Binding an exposed strand of phosphoglycolate phosphatase

The edge of a beta sheet poses a double chemical problem. Its backbone offers hydrogen bonds that demand a precisely aligned partner, while the side chains around it, some oily and some charged, need company of their own kind. Our target, a phosphoglycolate phosphatase from Verrucomicrobiota, presents such an edge to a minibinder of 66 residues. No affinity experiments stand behind what follows; structures and outcomes alike are predictions.

Here is the target: MDDHTTRHPIHYQSRRTKQHRQRVGDRLPSLNFILRQMIRNVILDWSGTLANDLAAVLEATNLIFTEYGRDPLSLEDFRTHFRLPFSEFYADLLPEAEAEGLEALYERFFLGLNDKVDLLPGALDFLIFCRNTGRRTFLLSTIKTSHFERQAQRLGVRDYFEVAYTEIMDKREKIREILKTHELDPKETMFVGDMIHDIETARHGGVLDVAVLTGFDTIEKLMPSKPTIIAVDIASIQKML

And here is the starting binder: MIVVFPLGKGGHVIFDEELPEEELKEEAKEAIEDYRENSDEENKEEIVKEFLKNFEEFLKYKRKLQ

Backbone model:
């Protein structure tokens, strides 16, 4: 039989690669197929997942540290100690500061940095892809609503989110409400974020937990929580859908 | 746990973290060889270096989980 348009199955793959390796991608065509068929809804974090705001958040944090007479954090020190909720981060590093004062300072300092935030590579393409493939997208983030709306409108991505849940201080407490309100089947839903808190949130909602490495938590912090999927970036997640 | 690294324009490598380290290294080696043979990207060796950096960091922290 002459199959001149399909050389795929016999020539290059079957001899050497099948014998001694089980590439996760090759063994997991069923995983890609399953995700492609099953994932209908995507809940997304903003900071460090779609938005490249790590530098701006660090700068705002260091302005607060300066207000309290403290030396600024390096990026490495910041990523080592940063965690959500913000109150726990500041309680550890600035125990002398009152919580309501910190929130006001952060909002004021970050407002001047808000226009410097860009999308992470692949973020726009991912949102376009979800729309073009009929997948529903939602935002779930701790970010101040005014900060998000200004960034997302300026970056041209606000309308990709069916609903944006912002100012959610503990995302774990919100995800089940989101699933119920929008009638999202947890088995068809994934949550993509960059922090342990996002992995915990996904698990609290019973959805697929997906971590990216483009944001606040390092691979060292994420791996012990054993996310179902860790991807270097959101573009890598798109390729699995 | 599944770990996904980019390798070149439009490509990626998927690793099952639960595999033995030697098997993961062999998969990475094979992925690099396939990339070098099939890619026409101008900066292939820089891309391979970045992939290896990500992969070695992954192995470093996989060992810490032990």
């Amino acid at each position: 039989m002459d199959d001149h348009t399909t050389r795929h199955p016999i020539h290059y793959q079957s001899r050497r690669t099948k014998q001694h390796r089980q590439r996760v991608g090759d063994r997991l065509p069923s995983l890609n197929f399953i995700l492609r068929q099953m994932i209908r809804n995507v809940i997304l974090d903003w900071s460090g997942t779609l938005a490249n705001d790590l530098a701006a958040v660090l700068e705002a944090t260091n302005l607060i540290f300066t207000e309290y007479g403290r030396d600024p954090l390096s990026l490495e020190d910041f990523r080592t100690h940063f965690r959500l909720p913000f109150s726990e981060f500041y309680a550890d590093l600035l125990p002398e500061a009152e919580a309501e004062g910190l929130e006001a300072l952060y909002e004021r300092f970050f407002l001047g940095l808000n226009d410097k935030v860009d999308l992470l590579p692949g973020a726009l393409d991912f949102l376009i892809f979800c729309r073009n493939t009929g997948r529903r997208t939602f935002l779930l983030s701790t970010i101040k609503t005014s900060h998000f709306e200004r960034q997302a409108q300026r970056l041209g991505v606000r309308d990709y989110f069916e609903v944006a849940y912002t100012e959610i201080m503990d995302k774990r407490e919100k995800i089940r409400e989101i699933l119920k309100t929008h009638e999202l089947d947890p088995k068809e839903t994934m949550f993509v974020g960059d922090m342990i808190h996002d992995i915990e949130t996904a698990r609290h909602g019973g959805v697929l937990d997906v971590a990216v490495l483009t944001g606040f938590d390092t691979i060292e912090k994420l791996m012990p929580s054993k996310p179902t999927i860790i991807a270097v970036d959101i573009a890598s997640i798109q390729k699995m859908l | 746990m599944i770990v996904v690294f980019p390798l070149g324009k439009g490509g990626h490598v998927i690793f099952d973290e639960e595999l033995p380290e030697e098997e993961l290294k062999e998969e990475a080696k094979e992925a690099i060889e396939d990339y070098r043979e099939n890619s026409d990207e101008e900066n292939k060796e820089e891309i391979v270096k970045e992939f290896l950096k990500n992969f070695e960091e992954f192995l470093k922290y996989k060992r810490k989980l032990q």

The binder's first strand pairs with the target's, with Ile2 and Val4 making backbone hydrogen bonds to target Thr228, Ile230 and Val232. Alongside, the binder's second helix covers a target helix bearing Ile219, Glu220 and Met223. Each candidate is made from the best design so far, the incumbent, and compared with it.

We begin with asparagine in place of Glu30, on the binder's first helix, where the glutamate has no lasting contact with the target. The computed result is essentially unaltered binding. The asparagine finds no partner either, which probably explains why the charge is dispensable, although the binder shifts and trades contacts elsewhere. We keep the starting design.

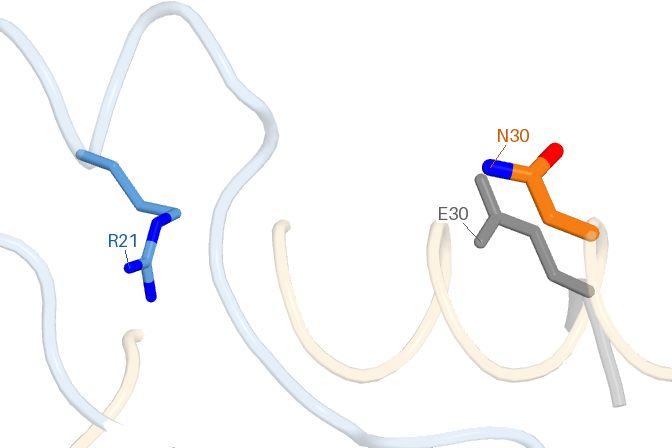
Asparagine (orange) in place of binder Glu30 (gray), with target Arg21 in blue. The close-ups each come from a single predicted structure, whose polar contacts are dashed; the text follows the consensus of the predictions, so the two can differ.

The next candidate has valine in place of Leu19 and methionine in place of Phe58. The leucine sits in a loop without a steady target partner, while the phenylalanine, on the second helix, rests against target Met223. The pair is predicted to be unfavorable for binding. No reliable pose emerges. Losing the aromatic ring may matter, but we cannot separate the two substitutions.

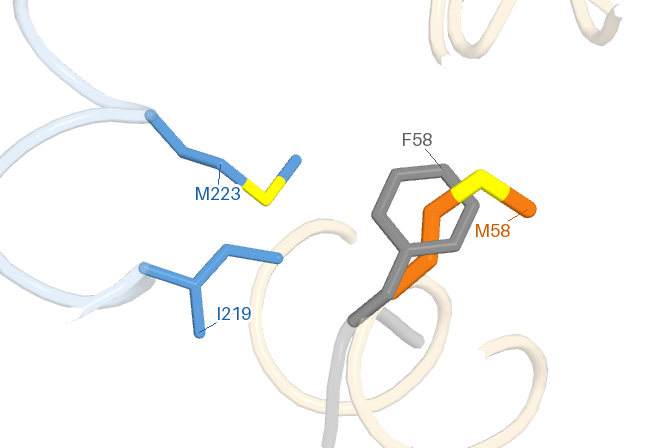
Methionine in place of binder Phe58, with target Ile219 and Met223.

Now consider leucine in place of Met1, whose side chain nestles among target Met223, Lys226, Pro227 and Ile230. In the model, this substitution seems unfavorable to binding, and the binder's placement becomes uncertain. Both residues are hydrophobic, so shape is the likelier issue: a flexible, unbranched methionine may settle where a forked leucine cannot.

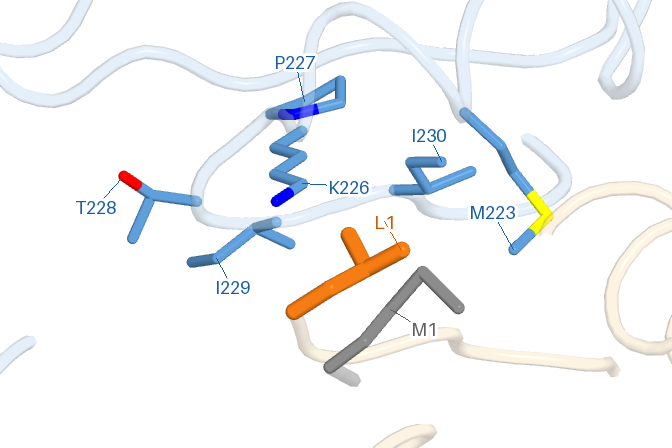
Leucine in place of binder Met1, with target Met223, Lys226, Pro227 and Ile230.

Back on the first helix, we have tyrosine in place of Asp34, which only grazes target Arg23. With this substitution, the binder is expected to hold the target more loosely. There is no dependable structure to inspect, but trading a small carboxylate for a bulky ring might sacrifice a weak attraction to the arginine.

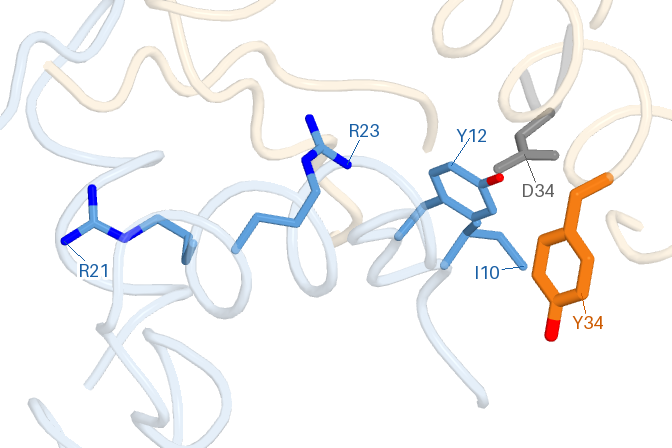
Tyrosine in place of binder Asp34, with target Tyr12, Arg21 and Arg23.

One helical turn away comes leucine in place of Ala31, another residue that just brushes target Arg23. The calculation gives much weaker binding, with no trustworthy pose. So faint a contact hardly explains so large a loss, though the position may simply lack room for a bigger side chain.

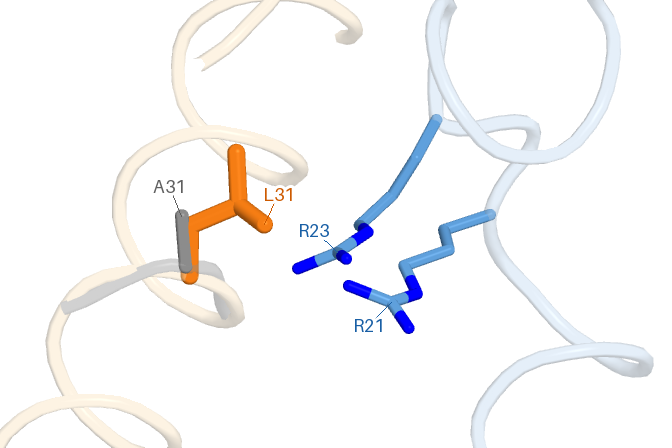
Leucine in place of binder Ala31, laid onto the earlier pose, with target Arg21 and Arg23.

On the binder's second strand, take leucine in place of Phe15, which makes no consistent contact with the target. The substitution is predicted to be roughly neutral. The leucine also stays out of the interface. As the pose adjusts, binder Gly8 and Gly11 gain backbone hydrogen bonds to target Lys239, a reminder that extra contacts need not mean a better design.

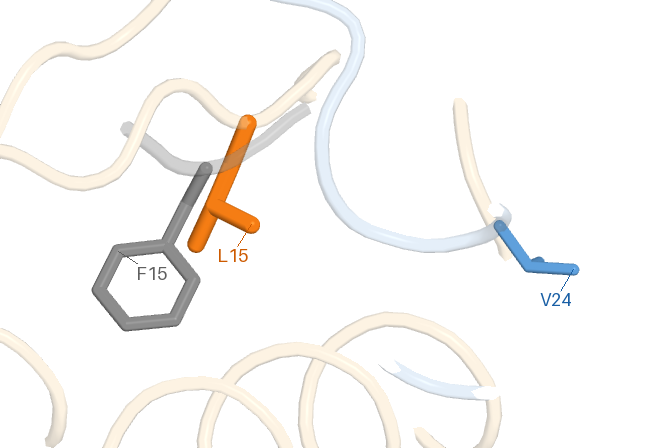
Leucine in place of binder Phe15, with target Val24.

Our next candidate combines leucine in place of Val4 with tryptophan in place of Glu30. The glutamate has no regular partner, whereas the valine pairs with the target strand and touches target Ala231 and Ser236. Placed in the incumbent, the two appear unfavorable to predicted binding. The complex is no longer well defined. Leucine's weaker preference for strands is a plausible cause, but the tryptophan could contribute.

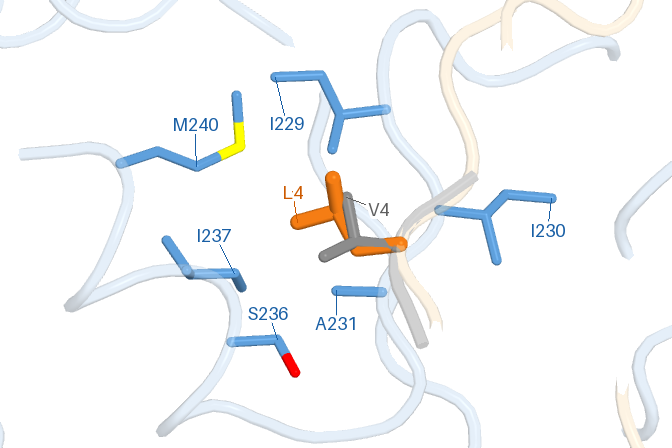
Leucine in place of binder Val4, with target Ile230, Ala231, Ser236 and Met240.

What about methionine in place of Val4 alone, at that same spot against target Ala231 and Ser236? Once it is introduced, the modelled binder holds more loosely, and its position cannot be assigned with confidence. Valine branches at its beta carbon, which favors an extended backbone. Methionine and leucine both lack that branch, so they may support the strand pairing less well.

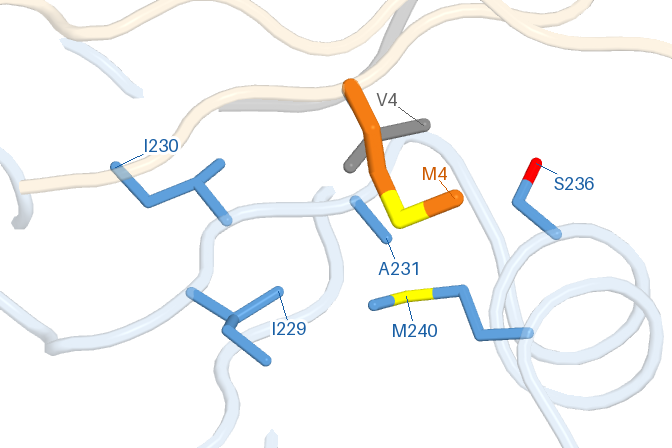
Methionine in place of binder Val4, with target Ala231, Ser236 and Met240.

We turn to aspartate in place of Glu30, shortening a side chain that has no firm hold on the target. Computed binding is about the same. The aspartate is equally unengaged, and binder Val4 slips off target Ser236 as the pose moves. Side-chain length seems to matter little between these two acids.

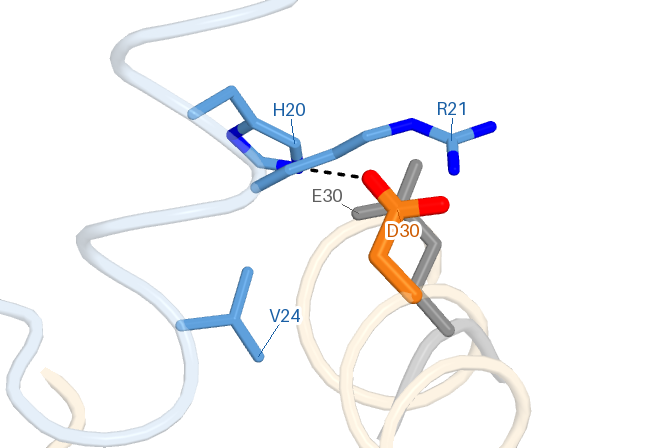
Aspartate in place of binder Glu30, with target His20, Arg21 and Val24.

Then comes tyrosine in place of Leu19, the loop residue with no settled target contact. This is neutral for predicted binding. The binder shifts, but the ring finds nothing lasting to lean on, presumably leaving it little to contribute. The starting design is still the incumbent.

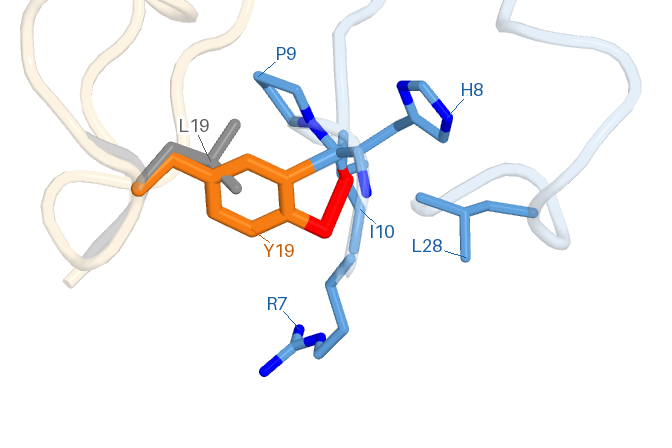
Tyrosine in place of binder Leu19, with the old binder laid onto the new pose and target His8, Pro9 and Ile10 drawn.

Now take asparagine in place of His12, a second-strand residue lying against target Lys239. In the incumbent, this appears strongly favorable to modelled binding. The asparagine keeps the lysine contact, touches target Ser236 and hydrogen bonds to that serine's backbone. In the shifted pose, binder Ile14 reaches target Leu31, while binder Val4 leaves the serine. A compact amide probably meets the backbone at a better distance and angle than the histidine ring can. This candidate becomes the incumbent.

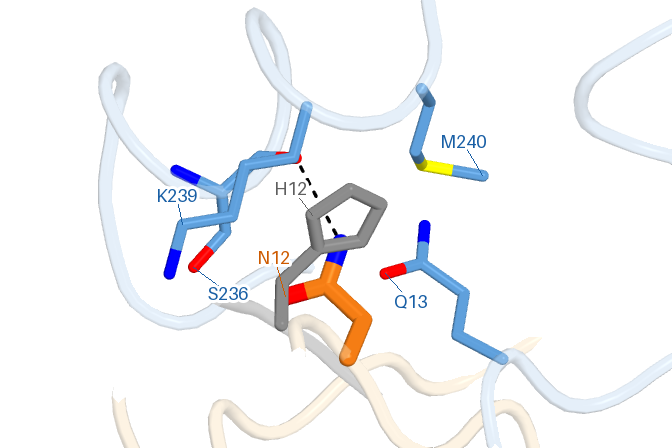
Asparagine in place of binder His12, with target Ser236, Lys239 and Met240.

On that background we have isoleucine in place of Glu27, a first-helix residue without a stable target contact. With it, the binder is expected to bind much as before. The isoleucine meets target Pro9, but binder Ile14 loses target Leu31, so one hydrophobic contact may merely replace another. The substitution is not kept.

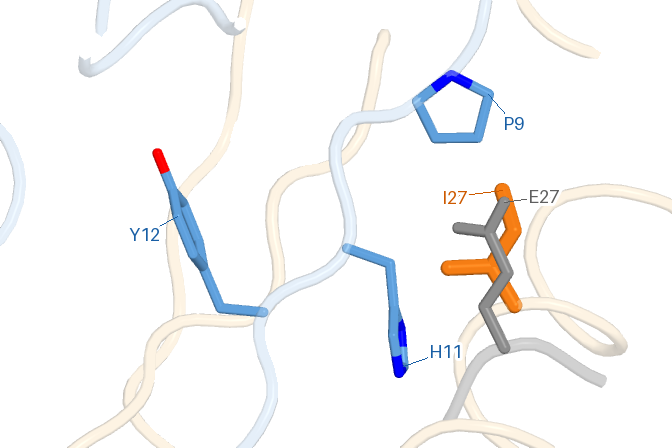
Isoleucine in place of binder Glu27, with target Pro9, His11 and Tyr12.

The next candidate carries tyrosine in place of Gly11 and histidine in place of Asn12. The glycine skims target Lys239, and the asparagine engages both that lysine and target Ser236. We get far weaker computed binding and no credible pose. Undoing the asparagine substitution could account for much of this, so the tyrosine's own effect remains unknown.

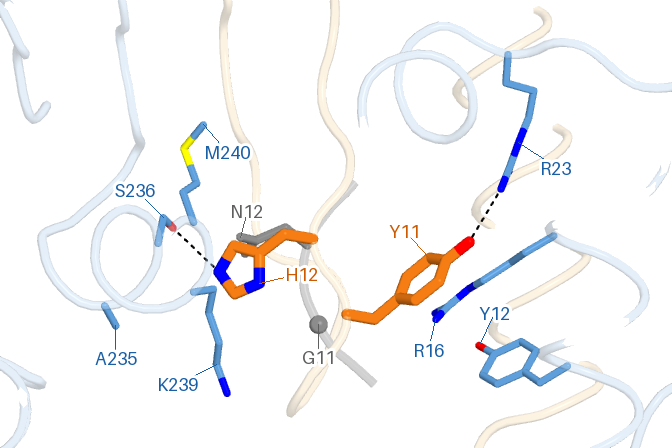
Tyrosine in place of binder Gly11 and histidine in place of Asn12, with target Ser236 and Lys239.

Over on the second helix, consider alanine in place of Tyr61. The tyrosine lies across target Ile219, Glu220 and Met223, and hydrogen bonds to the glutamate. The substitution is predicted to be favorable for binding. Alanine gives up the hydrogen bond yet touches the same residues. Binder Phe58 now reaches target Ile219, binder Lys64 presses against target Glu220, and binder Glu17 meets target Met223, although binder Ile2 and Glu57 lose some packing. A small, helix-favoring residue may let its neighbors fit better. This is our new incumbent.

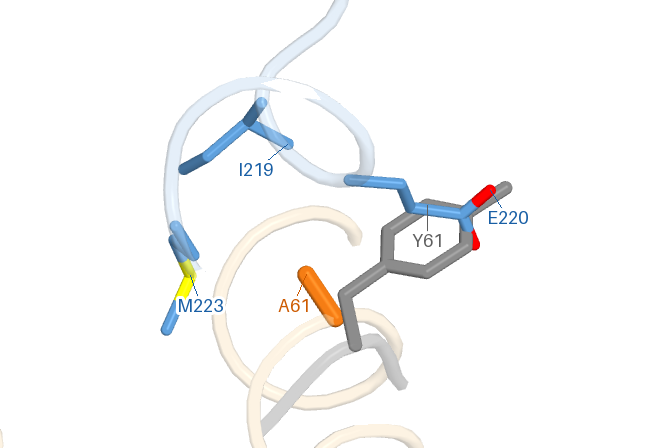
Alanine in place of binder Tyr61, with target Ile219, Glu220 and Met223.

Next door is phenylalanine in place of Lys62, which scarcely reaches target Met223. The model suggests that this is unfavorable to binding. The ring makes no more of that contact than the lysine does. Instead the pose moves, bringing binder Val3 onto target Ile230 but costing binder Ile14 and Glu17 their packing, which may explain the loss. The lysine stays.

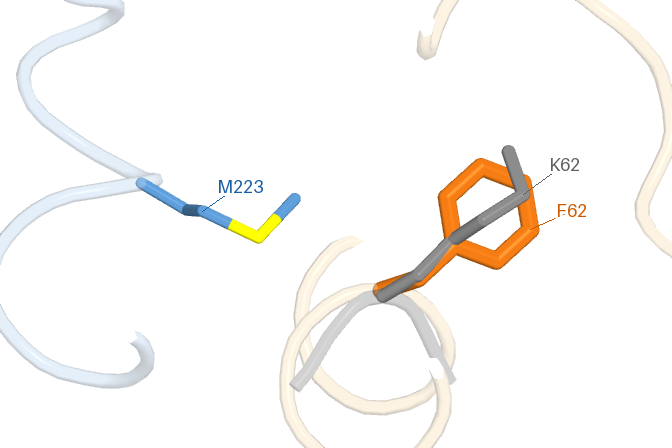
Phenylalanine in place of binder Lys62, with target Met223.

Returning to the first strand, we have isoleucine in place of both Val4 and Phe5. In the incumbent, the valine sits against target Ala231 and Met240, and the phenylalanine against target Val232. With both substitutions, the binder is predicted to bind more tightly. Ile4 preserves the backbone pairing and packing and adds target Ile229, while Ile5 stays on target Val232. Binder Ile14 moves from target Leu31 to Met240, and binder Gly11 gains a backbone hydrogen bond to target Lys239. Isoleucine adds bulk while keeping the beta branch that leucine and methionine lack, a plausible advantage, though neither substitution can claim the credit alone. Both are carried forward.

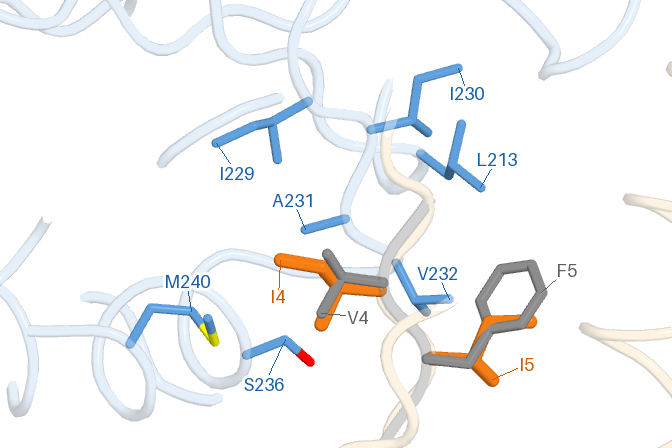
Isoleucine in place of binder Val4 and Phe5, with target Ile229, Ala231, Val232 and Met240.

Now consider asparagine in place of Ile2, together with leucine in place of Glu30. The isoleucine touches target Leu31 and pairs with the backbone of target Thr228 and Ile230, while the glutamate remains unengaged. The computation shows binding essentially unchanged. Asn2 retains those contacts and Leu30 gains none, suggesting that position 2 works mainly through its backbone. Neither substitution is kept.

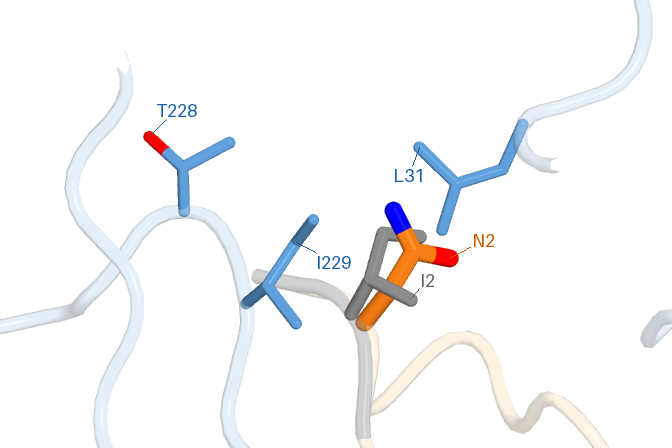
Asparagine in place of binder Ile2, with target Leu31, Thr228 and Ile229.

The best design overall therefore carries Ile4, Ile5, Asn12 and Ala61, and its predicted binding is far better than that of the start.

Its sequence is: MIVIIPLGKGGNVIFDEELPEEELKEEAKEAIEDYRENSDEENKEEIVKEFLKNFEEFLKAKRKLQ

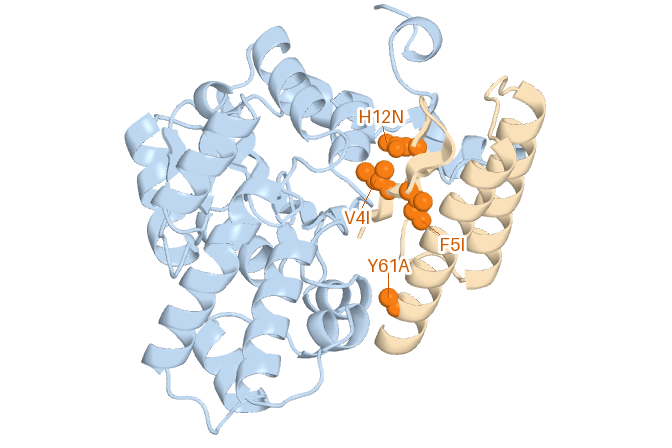
The final complex, with the target pale blue, the binder pale orange and the side chains that differ from the start as orange spheres.

So what does this target want? The predictions favor a binder strand whose positions 2 and 4 pair with the backbone of target Thr228, Ile230 and Val232, with beta-branched hydrophobic residues at binder positions 4 and 5, judged together. On one flank, they favor a compact amide at binder position 12, bonding to the backbone of target Ser236. On the other, they favor a flexible methionine at position 1 and a small residue at 61, which join binder Phe58 and Leu65 around target Met223, while binder Lys64 forms a salt bridge with target Glu220.

Within the binder, the predictions argue against leucine at position 1, methionine at 4, tyrosine at 34, phenylalanine at 62 and especially leucine at 31 or histidine at 12. Single substitutions at 15, 19, 27 and 30 bring little predicted change. What they favor is a well-paired strand, flanked by side chains sized to fit the target's surface.